User: The target is C-lysozyme inhibitor.

Target sequence: MRFSLSLALFVLASAANATEAETAFLFDALHGKTPYHASWQKLMKLVQPTPDWLVQFNKNFDGVAGQMTTVTIEGKPYQISFVCKPTDCGEHKFVVLFDGNGERAYGALGGKDNEPAFFGAPTQAEQDAMAKAVKG

Starting minibinder sequence: QRRRRFYVLSSAPVRVRRGGKSIDYLYSVVRDEDGDEYERYEYRLDGNYYYDYYDKDGKQYDFYPEAQ

Predicted structure:
Amino acid sequence: MRFSLSLALFVLASAANATEAETAFLFDALHGKTPYHASWQKLMKLVQPTPDWLVQFNKNFDGVAGQMTTVTIEGKPYQISFVCKPTDCGEHKFVVLFDGNGERAYGALGGKDNEPAFFGAPTQAEQDAMAKAVKG
Amino acid sequence: QRRRRFYVLSSAPVRVRRGGKSIDYLYSVVRDEDGDEYERYEYRLDGNYYYDYYDKDGKQYDFYPEAQ
Repeated sequence: MRFSLSLALFVLASAANATEAETAFLFDALHGKTPYHASWQKLMKLVQPTPDWLVQFNKNFDGVAGQMTTVTIEGKPYQISFVCKPTDCGEHKFVVLFDGNGERAYGALGGKDNEPAFFGAPTQAEQDAMAKAVKG
Repeated sequence: QRRRRFYVLSSAPVRVRRGGKSIDYLYSVVRDEDGDEYERYEYRLDGNYYYDYYDKDGKQYDFYPEAQ
């Protein structure tokens, strides 16, 4: 894998375009003392057994993570993102779904070729949204 | 480097972090003309495009995509 070269580009782009090019990733929501961080920690206690790549991500944020995006479920906005196994993201993905302010978190663990396992007692509609994100 | 034509099935920005450093990629699920699917990580540096392809078993391939 090519290494560190994006850092040089980001230094230039960040200085010139910080307000225009900023995109929230799952890392950003979980860093620091936020409702997202608190609800994530509660969610992680429910994910048993925990895949090694998710253990690693939860420990030091190493791994592959997606952007925080908005999905509407029964007229209510949620934020959704994912963490996945490096080089095998399609078959080993953990989707996280937050309520609109990060106070509740739900999870789905799976891949495009299997049924996901759900965590945090999501409703059927919340499950459907997460299952779609796991697949794709 | 082997050139192939790919059909992009889905794409999403991802951030890959390792040992205190991070790289942003365009992550894609792609399919070649033989129907084989791959995960592709794409980044750009100094006007050049770089691509890492992985099959479902995590094996890396040295492909370069043909223009559509």

All structures and binding outcomes here are computed predictions rather than measurements.

What does the binder substitution G19Y do?

Reply: G19 sits in a loop, hydrogen bonding through its backbone to target D62. With tyrosine, computed binding is about the same, so the starting design remains the running best. The bond persists, probably because it needs no particular side chain.

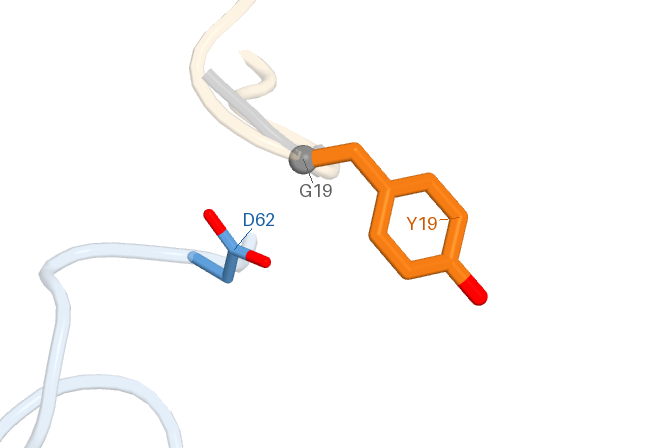
G19Y beside target D62, with the old side chain in gray, the new one in orange and target residues in blue. The close-ups each come from a single predicted structure, whose polar contacts are dashed; the text follows the consensus of the predictions, so the two can differ.

User: What about E37P?

Reply: Binder E37, on strand 4, forms a salt bridge with target K112. The design ranks level with the running best and is not kept. Proline makes no lasting target contact, but the pose shifts and binder Y27 gains a hydrogen bond to the backbone of target G90, which may offset the loss.

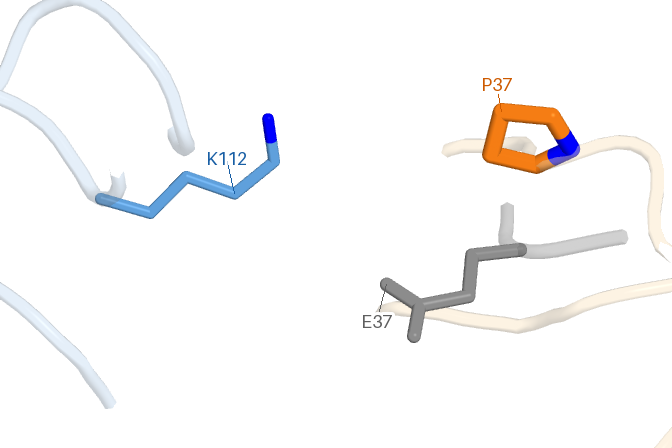
E37P, shown with target K112.

User: How does E39D fare?

Reply: Binder E39, also on strand 4, rests against target D88 and C89 and hydrogen bonds to the backbone of C89 and G90. The substitution is predicted to strengthen binding and gives a new running best. Aspartate bonds to the backbone of target D88 and C89, still near the negative charge of D88. In the shifted pose, binder A12 meets target F82, binder V14 meets target A65, and binder Y27 bonds to the target's G90 backbone. The shorter side chain may let the binder settle closer.

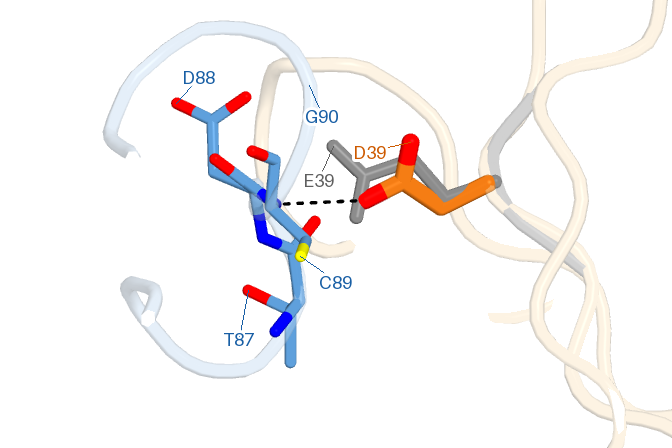
E39D with target T87, D88, C89 and G90, the old binder laid onto the new pose.

User: And R15A, Y25N and E37W together?

Reply: Binder R15, on strand 2, lies against target F25 and F27, forms a salt bridge with D28 and pairs its backbone with A65. Binder Y25, on strand 3, has no stable contact, while binder E37 pairs with target K112. The calculation shows no clear preference, and the running best stands. Alanine keeps the R15 contacts except the salt bridge, asparagine stays unengaged, and tryptophan leans on target K112. Added contacts, from binder R17 to target D62 and binder Y41 to target V64, may compensate for the lost charge pairs.

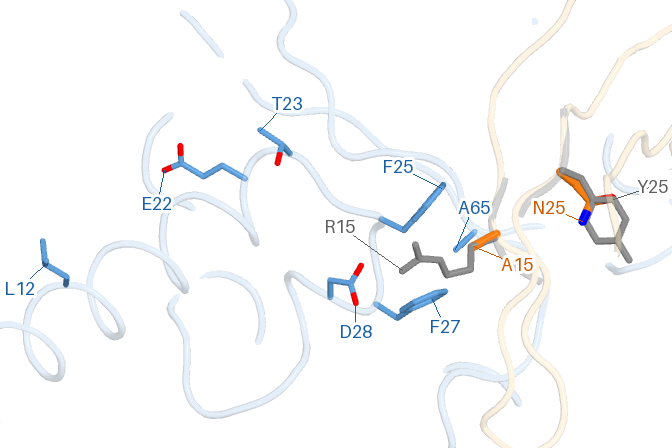
R15A and Y25N, with target residues including F25, F27, D28 and A65.

User: What happens with R17V and V29I?

Reply: Binder R17, on strand 2, touches target F27 and F61, hydrogen bonds to the backbone of N60 and F61, and pairs its own backbone with G63. Binder V29, on strand 3, touches target K112. Computed binding goes up, and both substitutions are carried forward. The pose shifts, with V17 retaining target F27 and G63, and I29 still against target K112. Both new side chains suit a strand, and isoleucine offers more nonpolar surface than valine, but this design cannot separate their effects.

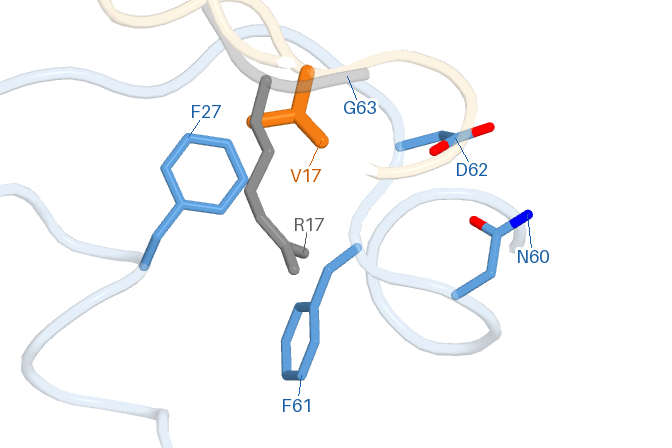
R17V among target F27, N60, F61, D62 and G63.

User: How about P13D, V16Y and E37Y?

Reply: On binder strand 2, P13 contacts target Q67 and V16 contacts target V64; binder E37 has its salt bridge to target K112. This design ranks worse and is dropped. Each new residue touches the same partner, and Y16 also reaches target P86. However, the K112 salt bridge is gone, as are the bridge from binder R15 to target D28 and the contact of binder D24 with target F25. These losses may add up, though no single substitution can be blamed.

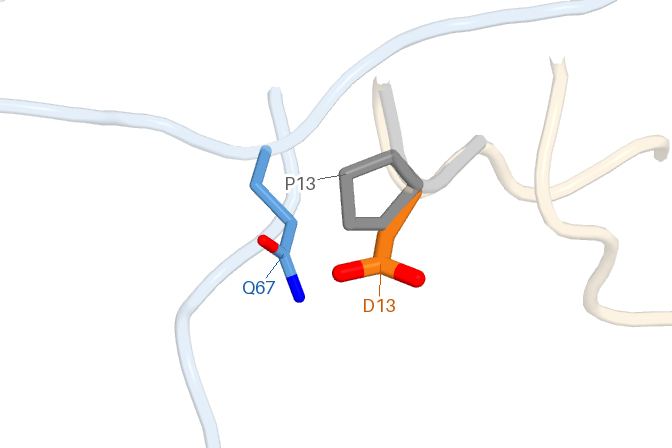
P13D next to target Q67.

User: What comes of R15F, R18D and G58V?

Reply: Binder R15 engages target F25, F27, D28 and A65. Binder R18, on strand 2, only grazes target D62, as binder G58, on strand 6, does target T87. The combination is strongly disfavored by the calculation and is discarded. No reliable pose emerges, so the new contacts are unknown. Replacing two arginines near target aspartates, one with an acid, may spoil the charge match, but that is conjecture.

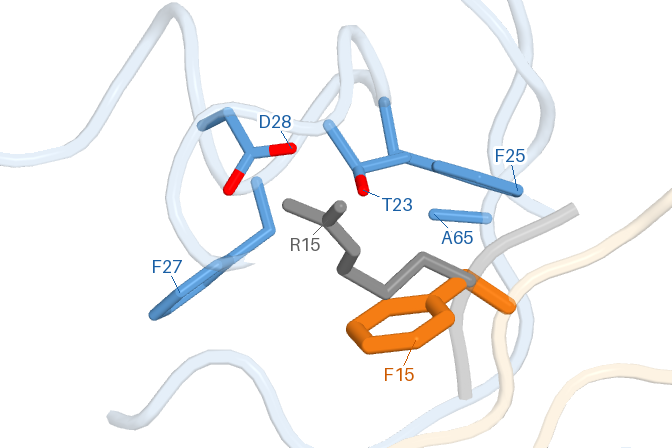
R15F with target T23, F25, F27, D28 and A65.

User: What does R18K do alone?

Reply: Binder R18 makes only glancing contact with target D62. Predicted binding is essentially unchanged, and the running best stays. The pose moves, but lysine brushes D62 much as arginine does, so either positive residue seems acceptable.

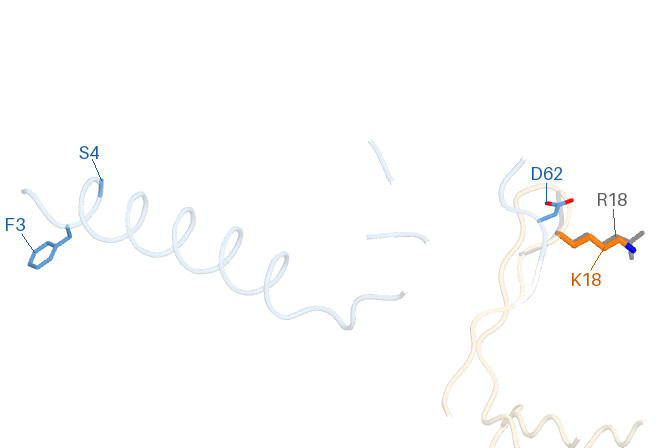
R18K with target F3, S4 and D62.

User: And K21F?

Reply: Binder K21, on strand 3, has no consistent partner on the target. The design ranks about the same and is not adopted. Phenylalanine finds no partner either, which probably leaves its ring with nothing to contribute.

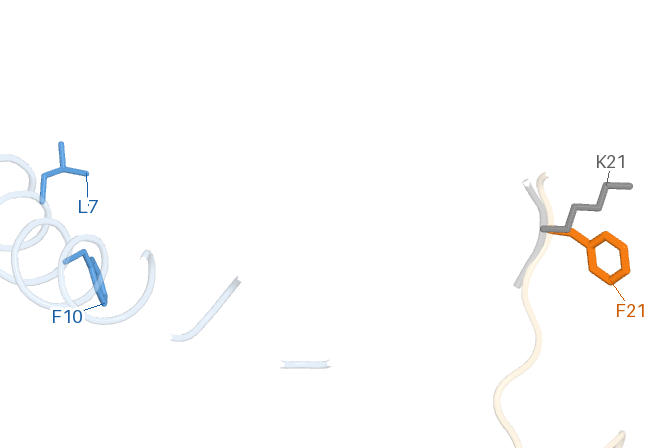
K21F, shown with target L7 and F10.

User: What is the effect of V14P?

Reply: Binder V14, on strand 2, nestles against target V64, A65 and F82. Computed binding goes down sharply, so valine stays. The variant cannot be placed on the target with confidence. Proline lacks a backbone amide hydrogen and restricts backbone shape, so it plausibly distorts the strand beside the pairing of binder R15 with target A65, while also disturbing a hydrophobic contact.

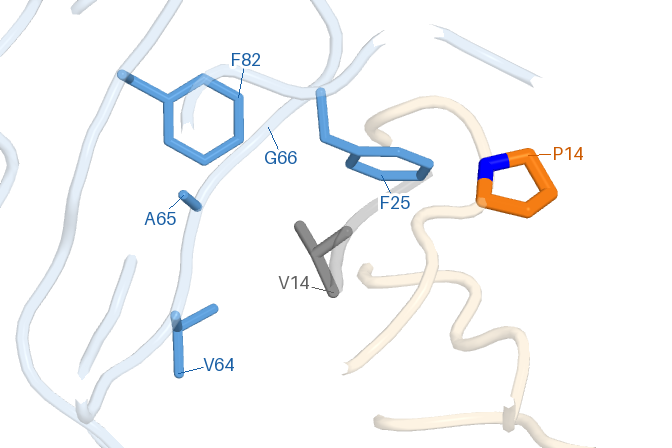
V14P laid onto the earlier design's pose, with target F25, V64, A65, G66 and F82.

User: How do P13I, R18K and Y41F do together?

Reply: Binder P13 touches target Q67, and binder R18 skims target D62. Binder Y41, on strand 4, lightly contacts target T87, D88 and C89. The design is favored by the calculation and becomes the running best. In a shifted pose, I13 lies against target F25 and Q67 and pairs its backbone with Q67. K18 still skims target D62, and F41 brushes target V64 and C89. Binder D39 trades packing against target D88 for C89, and binder R15 loses its salt bridge to target D28. Longer backbone pairing or a less polar ring at binder position 41 could help, but neither is isolated here.

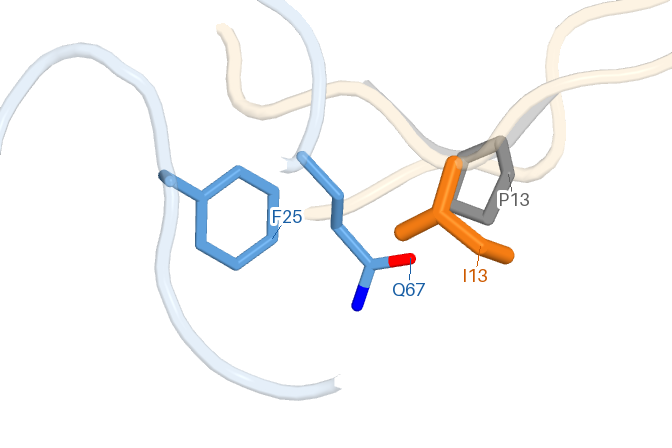
P13I beside target F25 and Q67.

User: What if V17R restores the arginine?

Reply: Binder V17 touches target F27 and pairs its backbone with G63. Computed binding holds steady, and the running best keeps valine. Arginine retains those contacts and adds packing with target F61, hydrogen bonds to the N60 and F61 backbone, and a salt bridge with D62. The cost of ordering and desolvating a long charged side chain may cancel these additions. This hints that V29I matters in the earlier paired gain, although the surrounding sequence now differs.

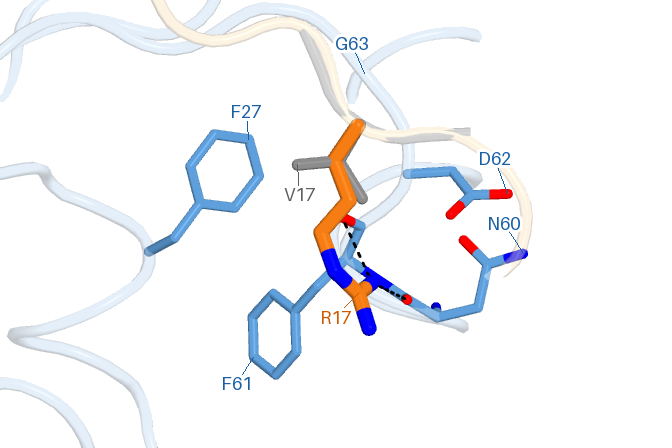
V17R with target F27, N60, F61, D62 and G63, the old binder laid onto the new pose.

User: What about I29P with F41L?

Reply: Binder I29 rests on target K112 and G136, while binder F41 just reaches target V64 and C89. The pair is predicted to weaken binding greatly and is not kept. Neither new residue holds a target contact, and the pose shifts. Binder D39 loses its packing with target C89 and its bond to G90, and binder K56 parts from target E91. Proline may disrupt strand 3, though the smaller leucine could also contribute.

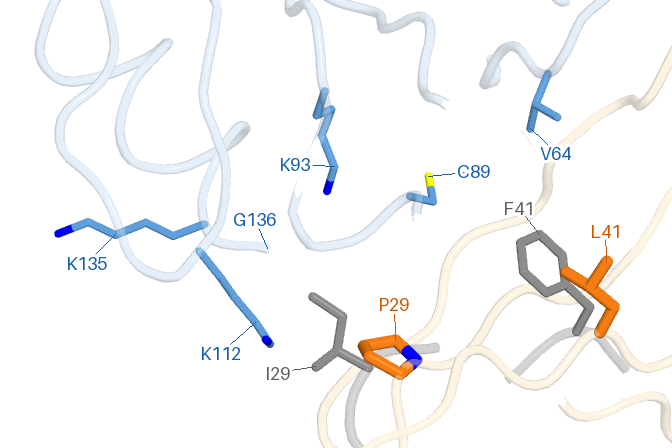
I29P and F41L, with target residues including V64, C89, K112 and G136.

User: And S10N, R15L and Y27S?

Reply: Binder S10, on strand 2, touches target G136 and hydrogen bonds to its backbone. Binder R15 contacts target F25, F27 and A65. Binder Y27, on strand 3, lies against target C89 and bonds to the G90 backbone. The design ranks far worse, leaving the running best in place. There is no trustworthy pose to inspect. Serine is probably too short to replace the tyrosine's contacts, but any of these substitutions could be responsible.

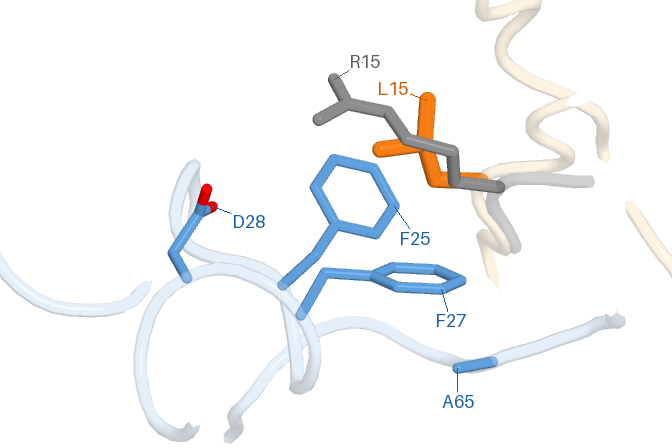
R15L laid onto the earlier design's pose, with target F25, F27, D28 and A65.

User: What happens when I13P puts the proline back?

Reply: Binder I13 contacts target F25 and Q67, with a backbone hydrogen bond to Q67. The calculation favors neither version, so isoleucine stays. Despite a shift in pose, proline keeps all these contacts, presumably bonding through its carbonyl, and binder R15 regains its salt bridge with target D28. Isoleucine therefore seems unnecessary for the earlier gain.

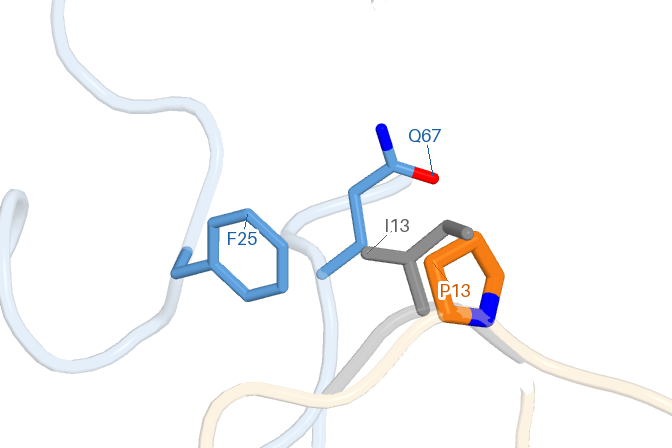
I13P beside target F25 and Q67.

User: How does G19D with R44E fare?

Reply: Binder G19 bonds through its backbone to target D62, and binder R44, on strand 4, has no regular target contact. Predicted binding is about level, and neither substitution is retained. D19 keeps the bond despite bringing a like charge near target D62, while E44 remains unengaged. The loop may leave enough room and solvent to soften the repulsion.

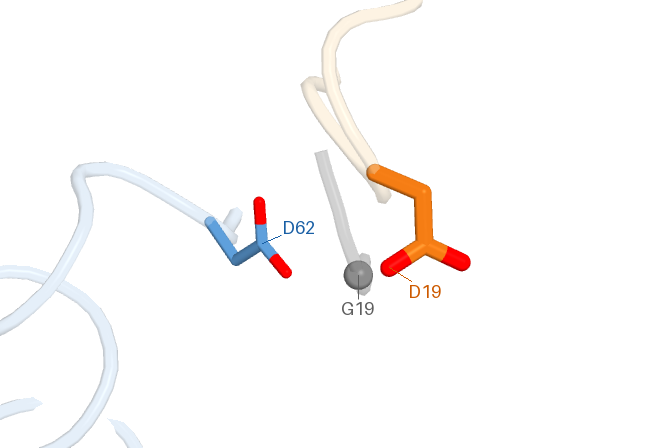
G19D next to target D62.

User: And R44E by itself?

Reply: Binder R44 has no persistent target contact to lose. This design ranks alongside the running best and does not replace it. Glutamate gains no contact, which likely explains why reversing the charge matters so little.

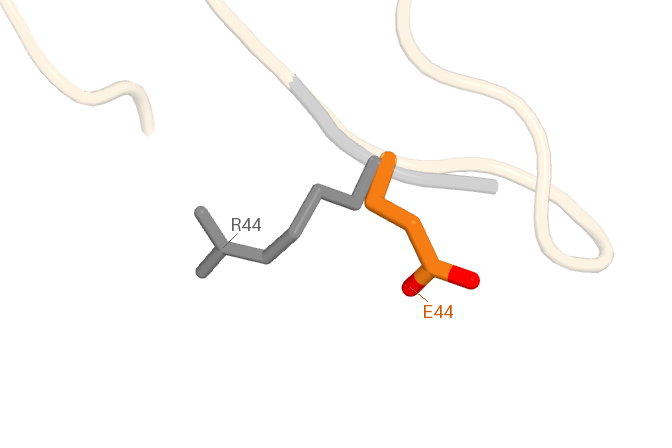
R44E, with no target residue close enough to be drawn.

User: Which design is best overall, and what does this target want from a binder?

Reply: The best design carries P13I, R17V, R18K, V29I, E39D and Y41F. It ranks far better than the start, and its interface is predicted with confidence.

Final sequence: QRRRRFYVLSSAIVRVVKGGKSIDYLYSIVRDEDGDEYDRFEYRLDGNYYYDYYDKDGKQYDFYPEAQ

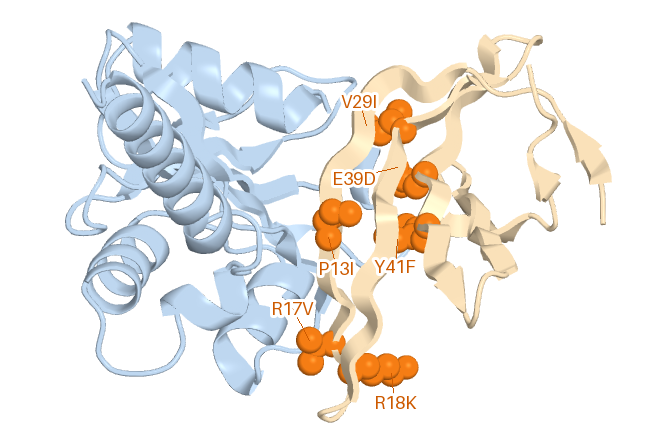
The whole final complex, with the target in pale blue, the binder in pale orange and side chains that differ from the start as orange spheres.

The predictions favor a binder strand whose backbone at positions 13, 15 and 17 pairs with target Q67, A65 and G63. Small nonpolar side chains at binder A12, V14 and V16 cover the patch around target V64 and F82. Binder position 13 accepts isoleucine or proline, and 17 valine or arginine. Binder R15 lies over target F25 and F27, though its salt bridge appears dispensable.

At target D88 to G90, the calculation prefers aspartate to glutamate at binder position 39, the only gain traced to a single substitution. The favored design also places binder Y27 and F41 by target C89, and the branched, nonpolar binder I29 against target K112 and G136. Binder positions 19, 21 and 44 tolerate the substitutions tried, without predicted benefit.

The predictions argue most directly against proline at binder position 14. With less certainty, because the substitutions come in groups, they also disfavor proline at 29 with leucine at 41, phenylalanine or leucine at 15, aspartate at 13 or 18, tyrosine at 16, and serine in place of the ring at 27.